# Side-chain swaps in a minibinder against a Roadblock/LAMTOR2 domain

A phenylalanine is the only aromatic residue in the site examined on this Roadblock/LAMTOR2 domain-containing protein. It lies on a helix with a methionine and a leucine, near a threonine-rich loop and a second, more polar helix.

Target sequence: MDIIIYREEQFQIDEILKNFLKNSGSKTVLLITPSGFTISRQGNIPGVNIESLAVLSAGTFASTREIARLIGEEEFTVLFHQGKRYNIHFSLIVKDVIFVAIFENTTTIGMVRLFARETAKSLEKILFEIKRRKRIPMSGGAVEPENVKRDIFKEEKGDK

Starting binder, 77 residues: MKEELIGFLREDKRELEKVKNEKERDDVLRQAARAYRAILNLRFGIDTEPEELFEKLKKMSKEEVKKAFEEFIKALQ

The predicted pose of the binder on its target:
């Protein structure tokens, strides 16, 4: 079953993430599926392969989900990696879409966490509609001519 | 978010008293500029660049900056 992301939805997602960068001071933000597909990416870190980062980020969160399952936690919804130069904030939106923010010490985890939470709220409605559309198949033939087709694929049980 | 932004601005005000060099001052002012940009954008739909706000704050005296932080906080209330 294909997932359809309308052009309007893609534009709104892109703009929400651009605002996140401006507010938080983060260098890069990614919105990715559990399979590693990039829904949107904004900002840039020179020399970083964004495709590899997206795939590795999805794998990291999948591993963390298994840890949660083993200890009886429903799931971890936030993960933070601290480095000497770069820090990475991960969080889940609508159960399984992964929000990734990369920032330097020119901003703080407090600021990034605040705006990540606000950004997640802004994205929830859009992402919920996209996931609902996948869960409830479109009756035959309704094709949106200007849509960017995205497959928001979940390898876990269904969405909410 | 209102209370959290107020909290960050109050922390910036305290950190401004502790800065020991221009880099530390700039870091504080950049964080305050981002918070203020968020206020402008969320409340008034103004899409100004944080760097523009930072450059304005950078030119202010210490007392002018403290007054500006108080005005940012008041705008959230």
């Amino acid at each position: 079953m294909d997932i359809i992301i309308y052009r309007e939805e893609q534009f709104q997602i892109d703009e929400i993430l651009k605002n996140f960068l401006k507010n938080s001071g983060s260098k890069t933000v990614l919105l990715i599926t559990p399979s590693g597909f990039t829904i949107s990416r904004q900002g840039n870190i020179p020399g970083v392969n964004i495709e590899s980062l997206a795939v590795l980020s999805a794998g990291t969160f999948a591993s963390t989900r298994e840890i949660a399952r083993l200890i009886g936690e429903e799931e971890f919804t936030v993960l933070f990696h601290q480095g000497k130069r770069y820090n990475i904030h991960f969080s889940l939106i609508v159960k399984d879409v992964i929000f990734v923010a990369i920032f330097e010490n020119t901003t703080t985890i407090g600021m990034v966490r605040l705006f990540a939470r606000e950004t997640a709220k802004s994205l929830e409605k859009i992402l919920f509609e996209i996931k609902r559309r996948k869960r409830i198949p479109m009756s035959g033939g309704a094709v949106e001519p200007e849509n960017v087709k995205r497959d928001i694929f979940k390898e876990e049980k269904g969405d909410k | 978010m209102k209370e959290e932004l107020i909290g960050f601005l109050r922390e910036d005000k305290r950190e401004l008293e502790k800065v020991k060099n221009e880099k530390e001052r700039d870091d504080v002012l950049r964080q305050a500029a981002r918070a203020y940009r968020a206020i402008l954008n969320l409340r008034f739909g103004i899409d100004t660049e944080p760097e523009e706000l930072f450059e304005k704050l950078k030119k202010m005296s210490k007392e002018e900056v403290k007054k500006a932080f108080e005005e940012f906080i008041k705008a959230l209330q």

All structures came from computation rather than experiment, as did every verdict on whether binding rose, fell or held. Each variant was compared with the parent sequence, the best design up to that point. Swapped positions belong to the binder, and the residues they contact belong to the target.

## 1. Positions 27 and 43

The first variant swapped D to I at position 27 and R to K at position 43, both in helix 2. The starting binder could not be docked reliably, so neither residue had known contacts.

The calculation favored the variant, which became the parent sequence. A defined complex emerged, with I27 against target N105 and K43 making no lasting contact. Isoleucine is probably easier to bury there than a charged aspartate, although the swaps were not separated.

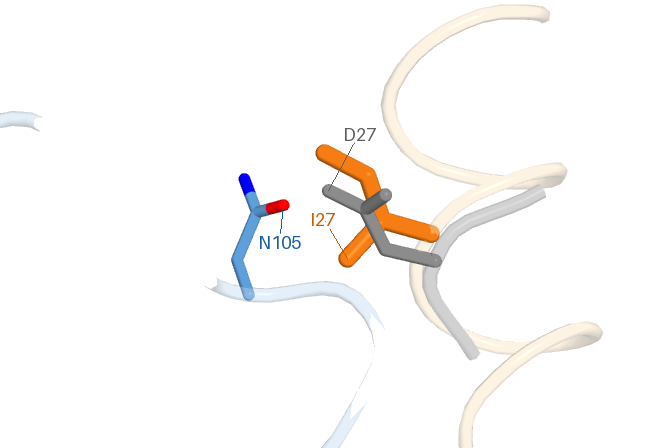
D to I at position 27 beside target N105, with the old binder laid onto the new pose, the old side chain gray, the new one orange and the target blue. The close-ups each come from a single predicted structure, whose polar contacts are dashed; only those that persist from model to model count as bonds in the text.

## 2. Positions 8, 30, 35 and 38

The swaps were F to L at position 8, R to H at 30, A to N at 35 and A to V at 38. F8, in helix 1, had rested on target G110, M111 and L114. In helix 2, R30 had grazed T106, A35 had grazed M111, and A38 had sat against F115.

This combination was strongly disfavored by the calculation and gave no reliable complex. Losing the aromatic ring, placing an amide beside methionine or crowding F115 could each have contributed.

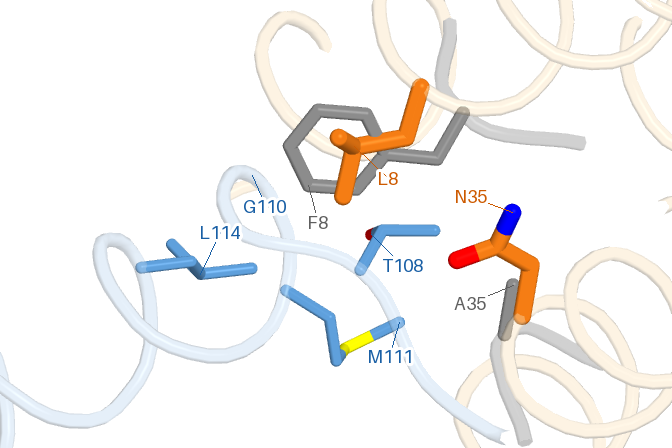
F to L at position 8 and A to N at 35, with target T108, G110, M111 and L114.

## 3. Positions 4, 8, 31 and 38

This variant swapped E to Q at position 4, F to I at 8, Q to N at 31 and A to E at 38. E4, in helix 1, had touched L114 and formed a salt bridge with R117. Q31, in helix 2, had hydrogen-bonded to the N105 backbone and lain against T107 and T108. F8 and A38 had faced the target's hydrophobic helix.

By the model, it was much less likely to bind, and its placement was uncertain. Plausible causes included the lost charge pair, a shorter reach toward N105 and a carboxylate facing F115.

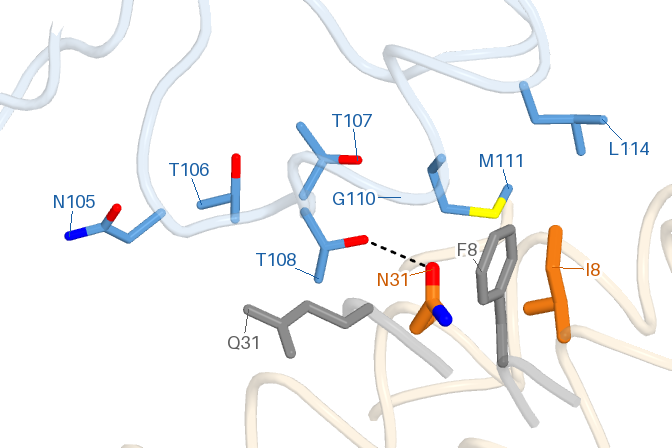
Q to N at position 31 and F to I at 8, with target N105 to T108, G110, M111 and L114.

## 4. Positions 4 and 8

Two swaps fell in helix 1: E to A at position 4, the partner of R117, and F to R at position 8, which had covered G110, M111 and L114.

The calculation disfavored the pair, and no dependable pose was found. Alanine cannot form a salt bridge, and arginine probably suited the nonpolar patch poorly.

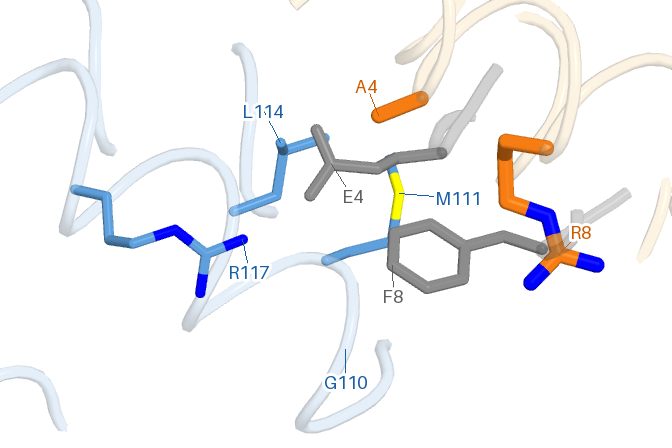
F to R at position 8 and E to A at 4, with target G110, M111, L114 and R117.

## 5. Positions 30, 31 and 49

The swaps were R to A at position 30, Q to L at 31 and E to D at loop position 49. R30 and E49 had only brushed T106 and K22, respectively, whereas Q31 had bonded to the N105 backbone.

The model rated binding much less likely and did not settle on a complex. Leucine's inability to hydrogen-bond through its side chain was the most evident suspect.

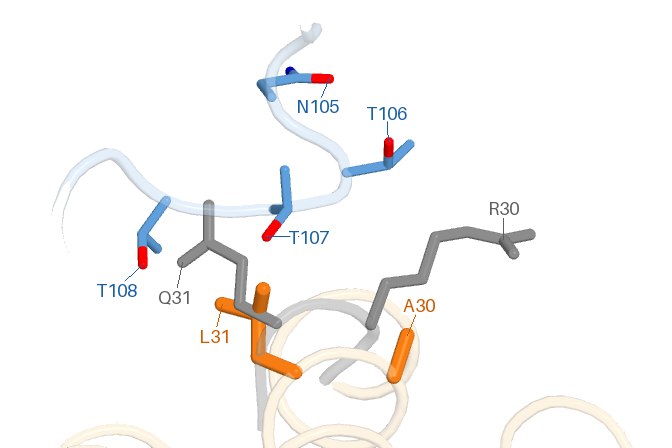
Q to L at position 31 and R to A at 30, with target N105 to T108.

## 6. Positions 30 and 71

R to H at position 30 was paired with E to D at position 71. R30 had just reached T106, and E71, in helix 4, had no regular target partner.

Favored by the calculation, this variant became the parent sequence. H30 and its neighbor Q31 both now packed against T106, while D71 stayed out of contact. The compact ring may have fitted the loop better than flexible arginine, which suggested that the loss in variant 2 came from the other swaps.

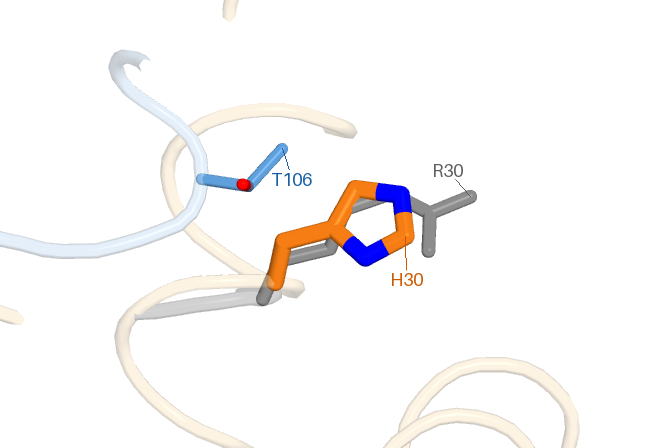
R to H at position 30, with target T106.

## 7. Positions 8, 27 and 47

This variant swapped F to M at position 8, I to V at 27 and D to P at loop position 47. F8 had covered G110, M111 and L114, I27 had touched N105, and D47 had formed a salt bridge with K22.

The calculation strongly disfavored it, leaving the binder without a well-defined position. Two packing side chains shrank and a charge pair disappeared, so no single cause could be assigned.

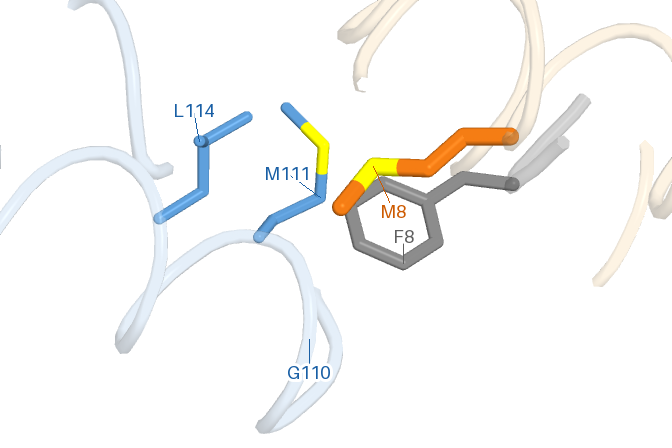
F to M at position 8, with target G110, M111 and L114.

## 8. Positions 19, 34, 35 and 41

The swaps were V to A at loop position 19 and, in helix 2, R to N at 34, A to I at 35 and N to R at 41. R34 had leaned on G25 and A35 had grazed M111. The other two had no stable contacts.

The variant was more likely to bind, by the model, and became the parent sequence. N34 hydrogen-bonded to the T106 backbone, I35 packed against M111, and binder L42 reached F115. R41 bonded to N19 and N23 and lay along K22 despite their like charges, while A19 made no contact.

Binder R37 lost both its bond to N23 and its close approach to the positive K22, and D47 lost its salt bridge. The new bonds and fuller packing presumably outweighed the losses.

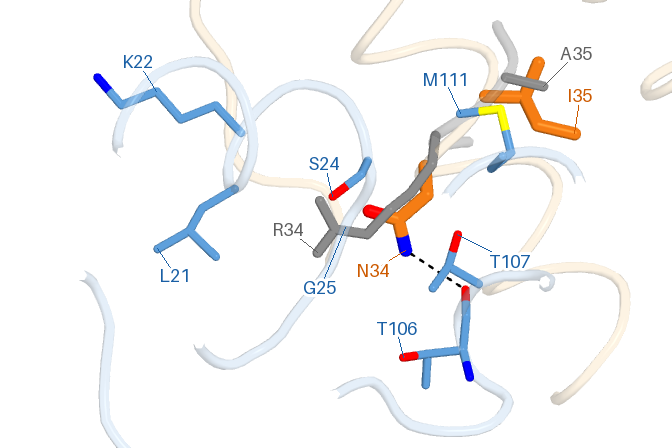
R to N at position 34 and A to I at 35, with target residues including G25, T106, T107 and M111.

## 9. Positions 12, 65 and 75

D to V at position 12, in helix 1, accompanied V to A at 65 and A to E at 75, in helix 4. None of the old residues had consistently touched the target.

The calculation favored this set, and it was carried forward. The new residues made no steady contacts either, so the interface did not explain the gain.

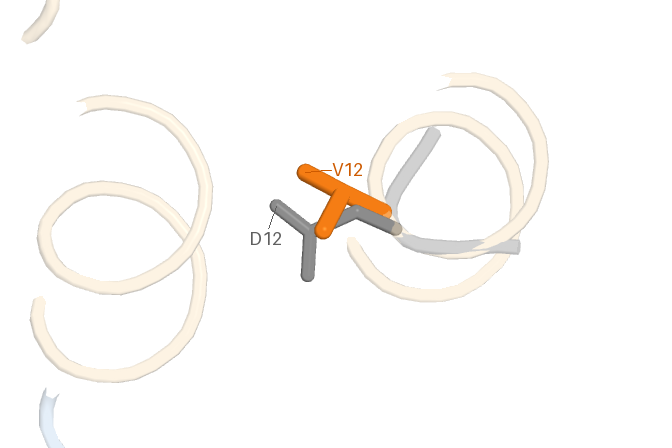
D to V at position 12, with no target residue near enough to be drawn.

## 10. Positions 35 and 42

The swaps were I to V at position 35, which had packed against M111, and L to Y at position 42, further along helix 2 against F115.

By the model, the likelihood of binding was essentially unchanged, and the parent sequence was kept. V35 still reached M111, but Y42 left F115 and binder A38 lost touch with N23. A smaller branched residue seemed adequate at 35, and the contact from 42 appeared dispensable.

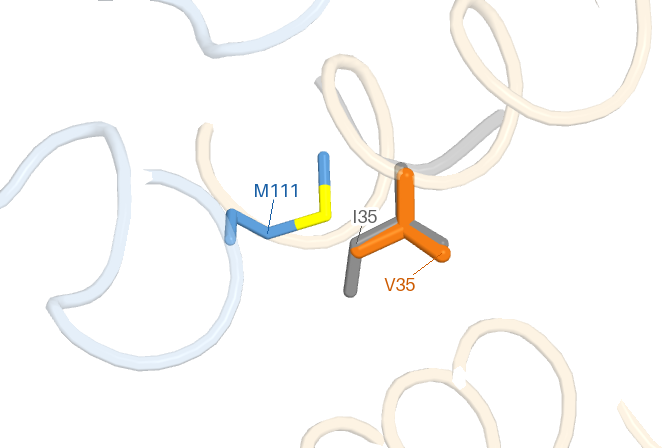
I to V at position 35, with target M111.

## 11. Positions 4, 34, 38 and 47

This variant swapped E to A at position 4, N to E at 34, A to W at 38 and D to E at 47. E4 had paired with R117, N34 had bonded to the T106 backbone, A38 had sat against N23 and F115, and D47 had skimmed K22.

It was heavily disfavored by the calculation, with no trustworthy pose. Tryptophan may have been too large for the space alanine filled, though the R117 salt bridge and the amide at 34 were also removed.

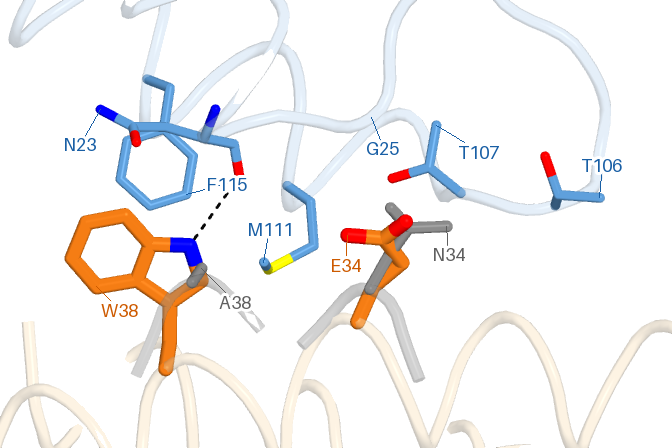
A to W at position 38 and N to E at 34, with target N23, G25, T106, T107, M111 and F115.

## 12. Positions 1, 31 and 41

The swaps were M to Q at position 1, Q to K at 31 and R to I at 41. The terminal M1 had lain across L114, F115 and E118. Q31 had bonded to the backbones of N105 and T106, and R41 to N19 and N23.

Binding was far less likely by the model. K31 kept its loop packing and main-chain bond to T106 but lost the bond to N105. Q1 and I41 made only glancing contacts, and A38 left N23. Weakening three parts of the interface at once probably accounted for the drop.

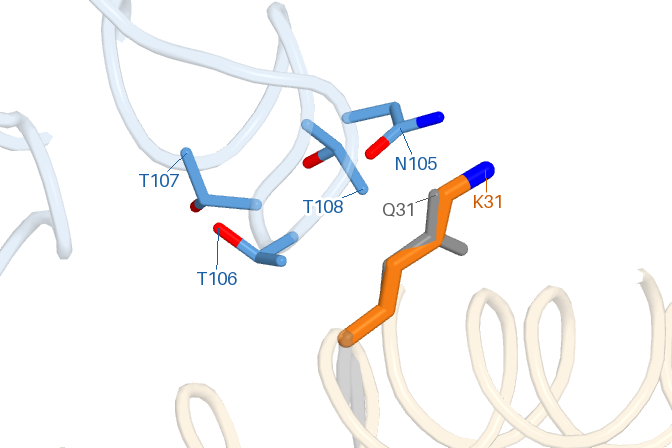
Q to K at position 31, with target N105 to T108.

## 13. Positions 36 and 48

Y to R at position 36, in helix 2, was combined with T to V at loop position 48. Neither old residue had held a contact with the target.

The variant was favored by the calculation and replaced the parent sequence. R36 and V48 likewise had no steady partners. An effect on the binder's own fold was possible, but the contacts offered no explanation.

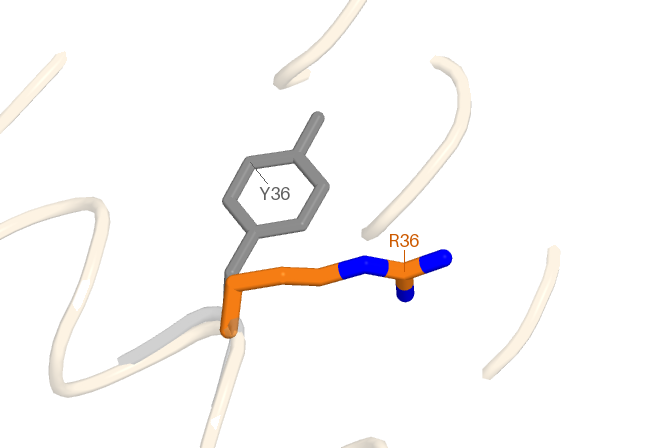
Y to R at position 36, with no target residue within drawing range.

## 14. Positions 30 and 41

The swaps were H to Q at position 30, which had rested on T106, and R to N at position 41, which had engaged N19, K22 and N23.

The model made this variant less likely to bind. Q30 still touched T106, and binder D47 packed against K22, but N41 retained only the bond to N23. Arginine's length probably let it engage more of this helix.

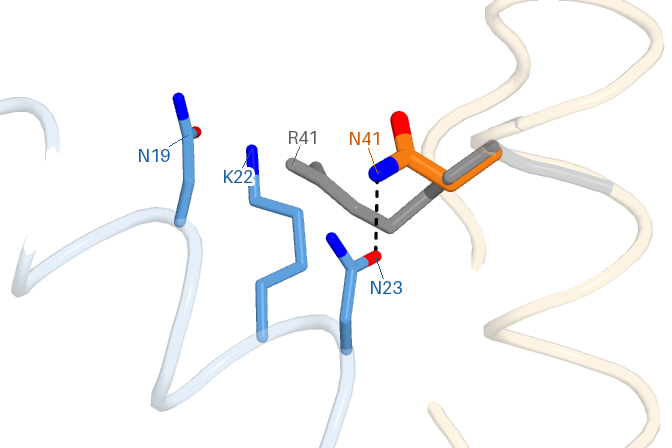
R to N at position 41, with target N19, K22 and N23.

## 15. Positions 4 and 31

E to K at position 4 was paired with Q to M at position 31. E4 had formed the R117 salt bridge, and Q31 had bonded to the N105 backbone while packing along T106 to T108.

The calculation disfavored the pair by a wide margin. K4 still touched L114 but put a positive charge near R117, and binder L5 left L114. M31 kept the main-chain bond to T106 but lost its packing there and the N105 bond. Charge repulsion and the missing amide were both credible causes.

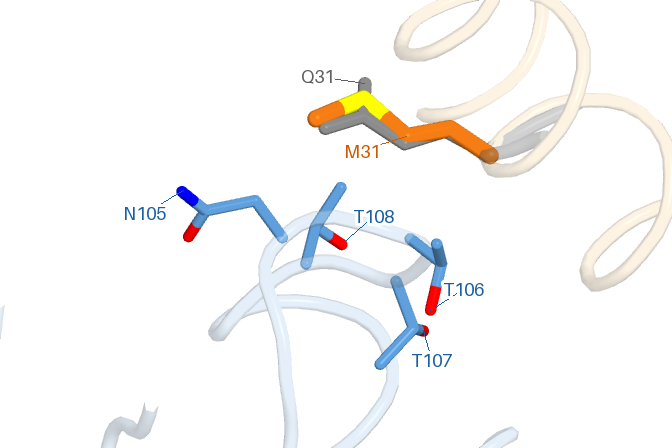
Q to M at position 31, with target N105 to T108.

## 16. Positions 31, 34, 35 and 41

Helix 2 received four swaps: Q to K at position 31, N to R at 34, I to A at 35 and R to N at 41. The old residues had contacted the N105 to T108 loop, the T106 backbone, M111 and the polar helix, respectively.

This variant was much less likely to bind, by the model, and its pose shifted. K31 touched only T106, and A35 lost M111. R34 bonded to the T106 backbone and touched N23 and G25, while N41 bonded to N19 and N23 but left K22.

Binder F8 slid from G110 and L114 toward T108, and M1 left F115. New contacts from L5 to M111 and R37 to N19 apparently could not offset the loosened hold on the loop and hydrophobic helix.

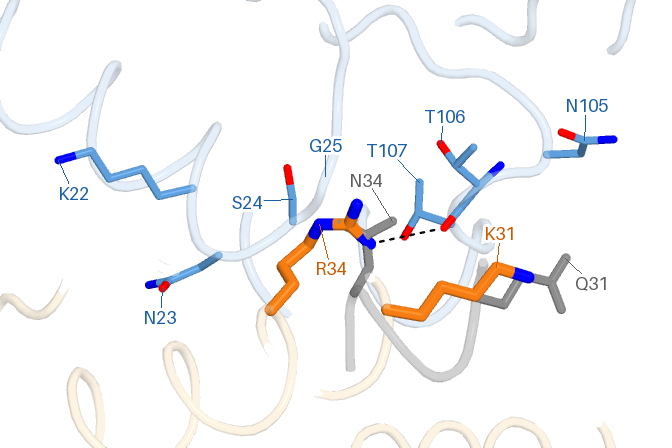
N to R at position 34 and Q to K at 31, with target K22 to G25 and N105 to T107.

## 17. Positions 34 and 35

The swaps were N to L at position 34, which had bonded to the T106 backbone, and I to L at position 35, which had packed against M111.

The result was strongly disfavored by the calculation. L35 kept the M111 contact, whereas L34 lay against G25 and T107 without a hydrogen bond. Leaving that backbone group unpaired was a likely cost, although leucine's shape at 35 may also have mattered.

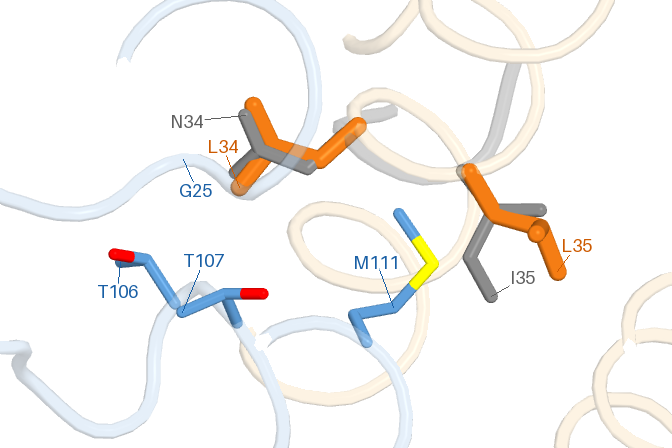
N to L at position 34 and I to L at 35, with target G25, T106, T107 and M111.

## 18. Positions 8 and 34

This variant swapped F to I at position 8, which had spanned G110, M111 and L114, and N to M at position 34, the partner of the T106 backbone.

The calculation disfavored it. I8 no longer reached L114, and M34 only touched G25. Binder L5 gained M111, but Q31 lost its main-chain bond to T106. Reduced hydrophobic coverage and weaker bonding to the loop probably both contributed.

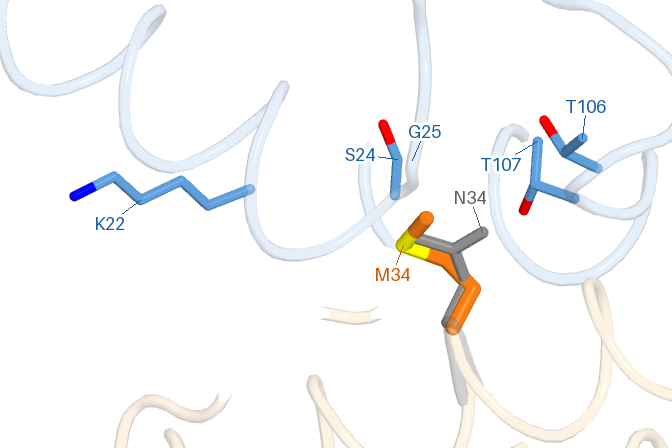
N to M at position 34, with target K22, S24, G25, T106 and T107.

## The resulting design and what the target prefers

Variant 13 was the best overall, combining the swaps from variants 1, 6, 8, 9 and 13. By the model, it was far more likely to bind than the starting sequence, and its interface was confidently predicted.

Final binder: MKEELIGFLREVKRELEKAKNEKERDIVLHQAANIRRAILRLKFGIDVEPEELFEKLKKMSKEEAKKAFEDFIKELQ

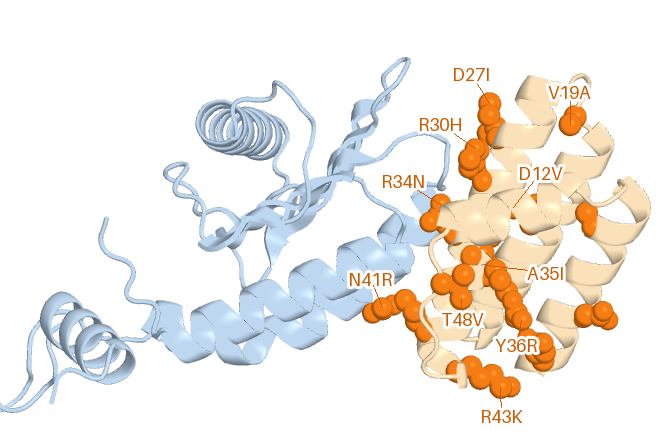
The whole final complex, with the target pale blue, the binder pale orange and side chains that differ from the start as orange spheres.

Because swaps were always tested in groups, the preferences at single positions remain inferences. Over the target's G110, M111, L114 and F115, the predictions favored nonpolar side chains: phenylalanine at binder position 8, isoleucine or valine at 35 and a small alanine at 38, supported by M1 and L5. They also favored glutamate at position 4, opposite R117.

Along the target's N105 to T108 loop, the predictions favored glutamine at 31 and asparagine at 34 to bond with the backbone, with I27 and H30 packing alongside. On the polar helix, they favored a long arginine at 41 to reach N19 and N23. Binder D47 paired with the nearby K22 in the final model, although that salt bridge came and went.

Every variant that replaced E4, F8, Q31 or A38 was disfavored. The predictions argued in particular against a positive charge facing R117, bulk or charge at position 38, and nonpolar side chains in place of the amides at 31 and 34.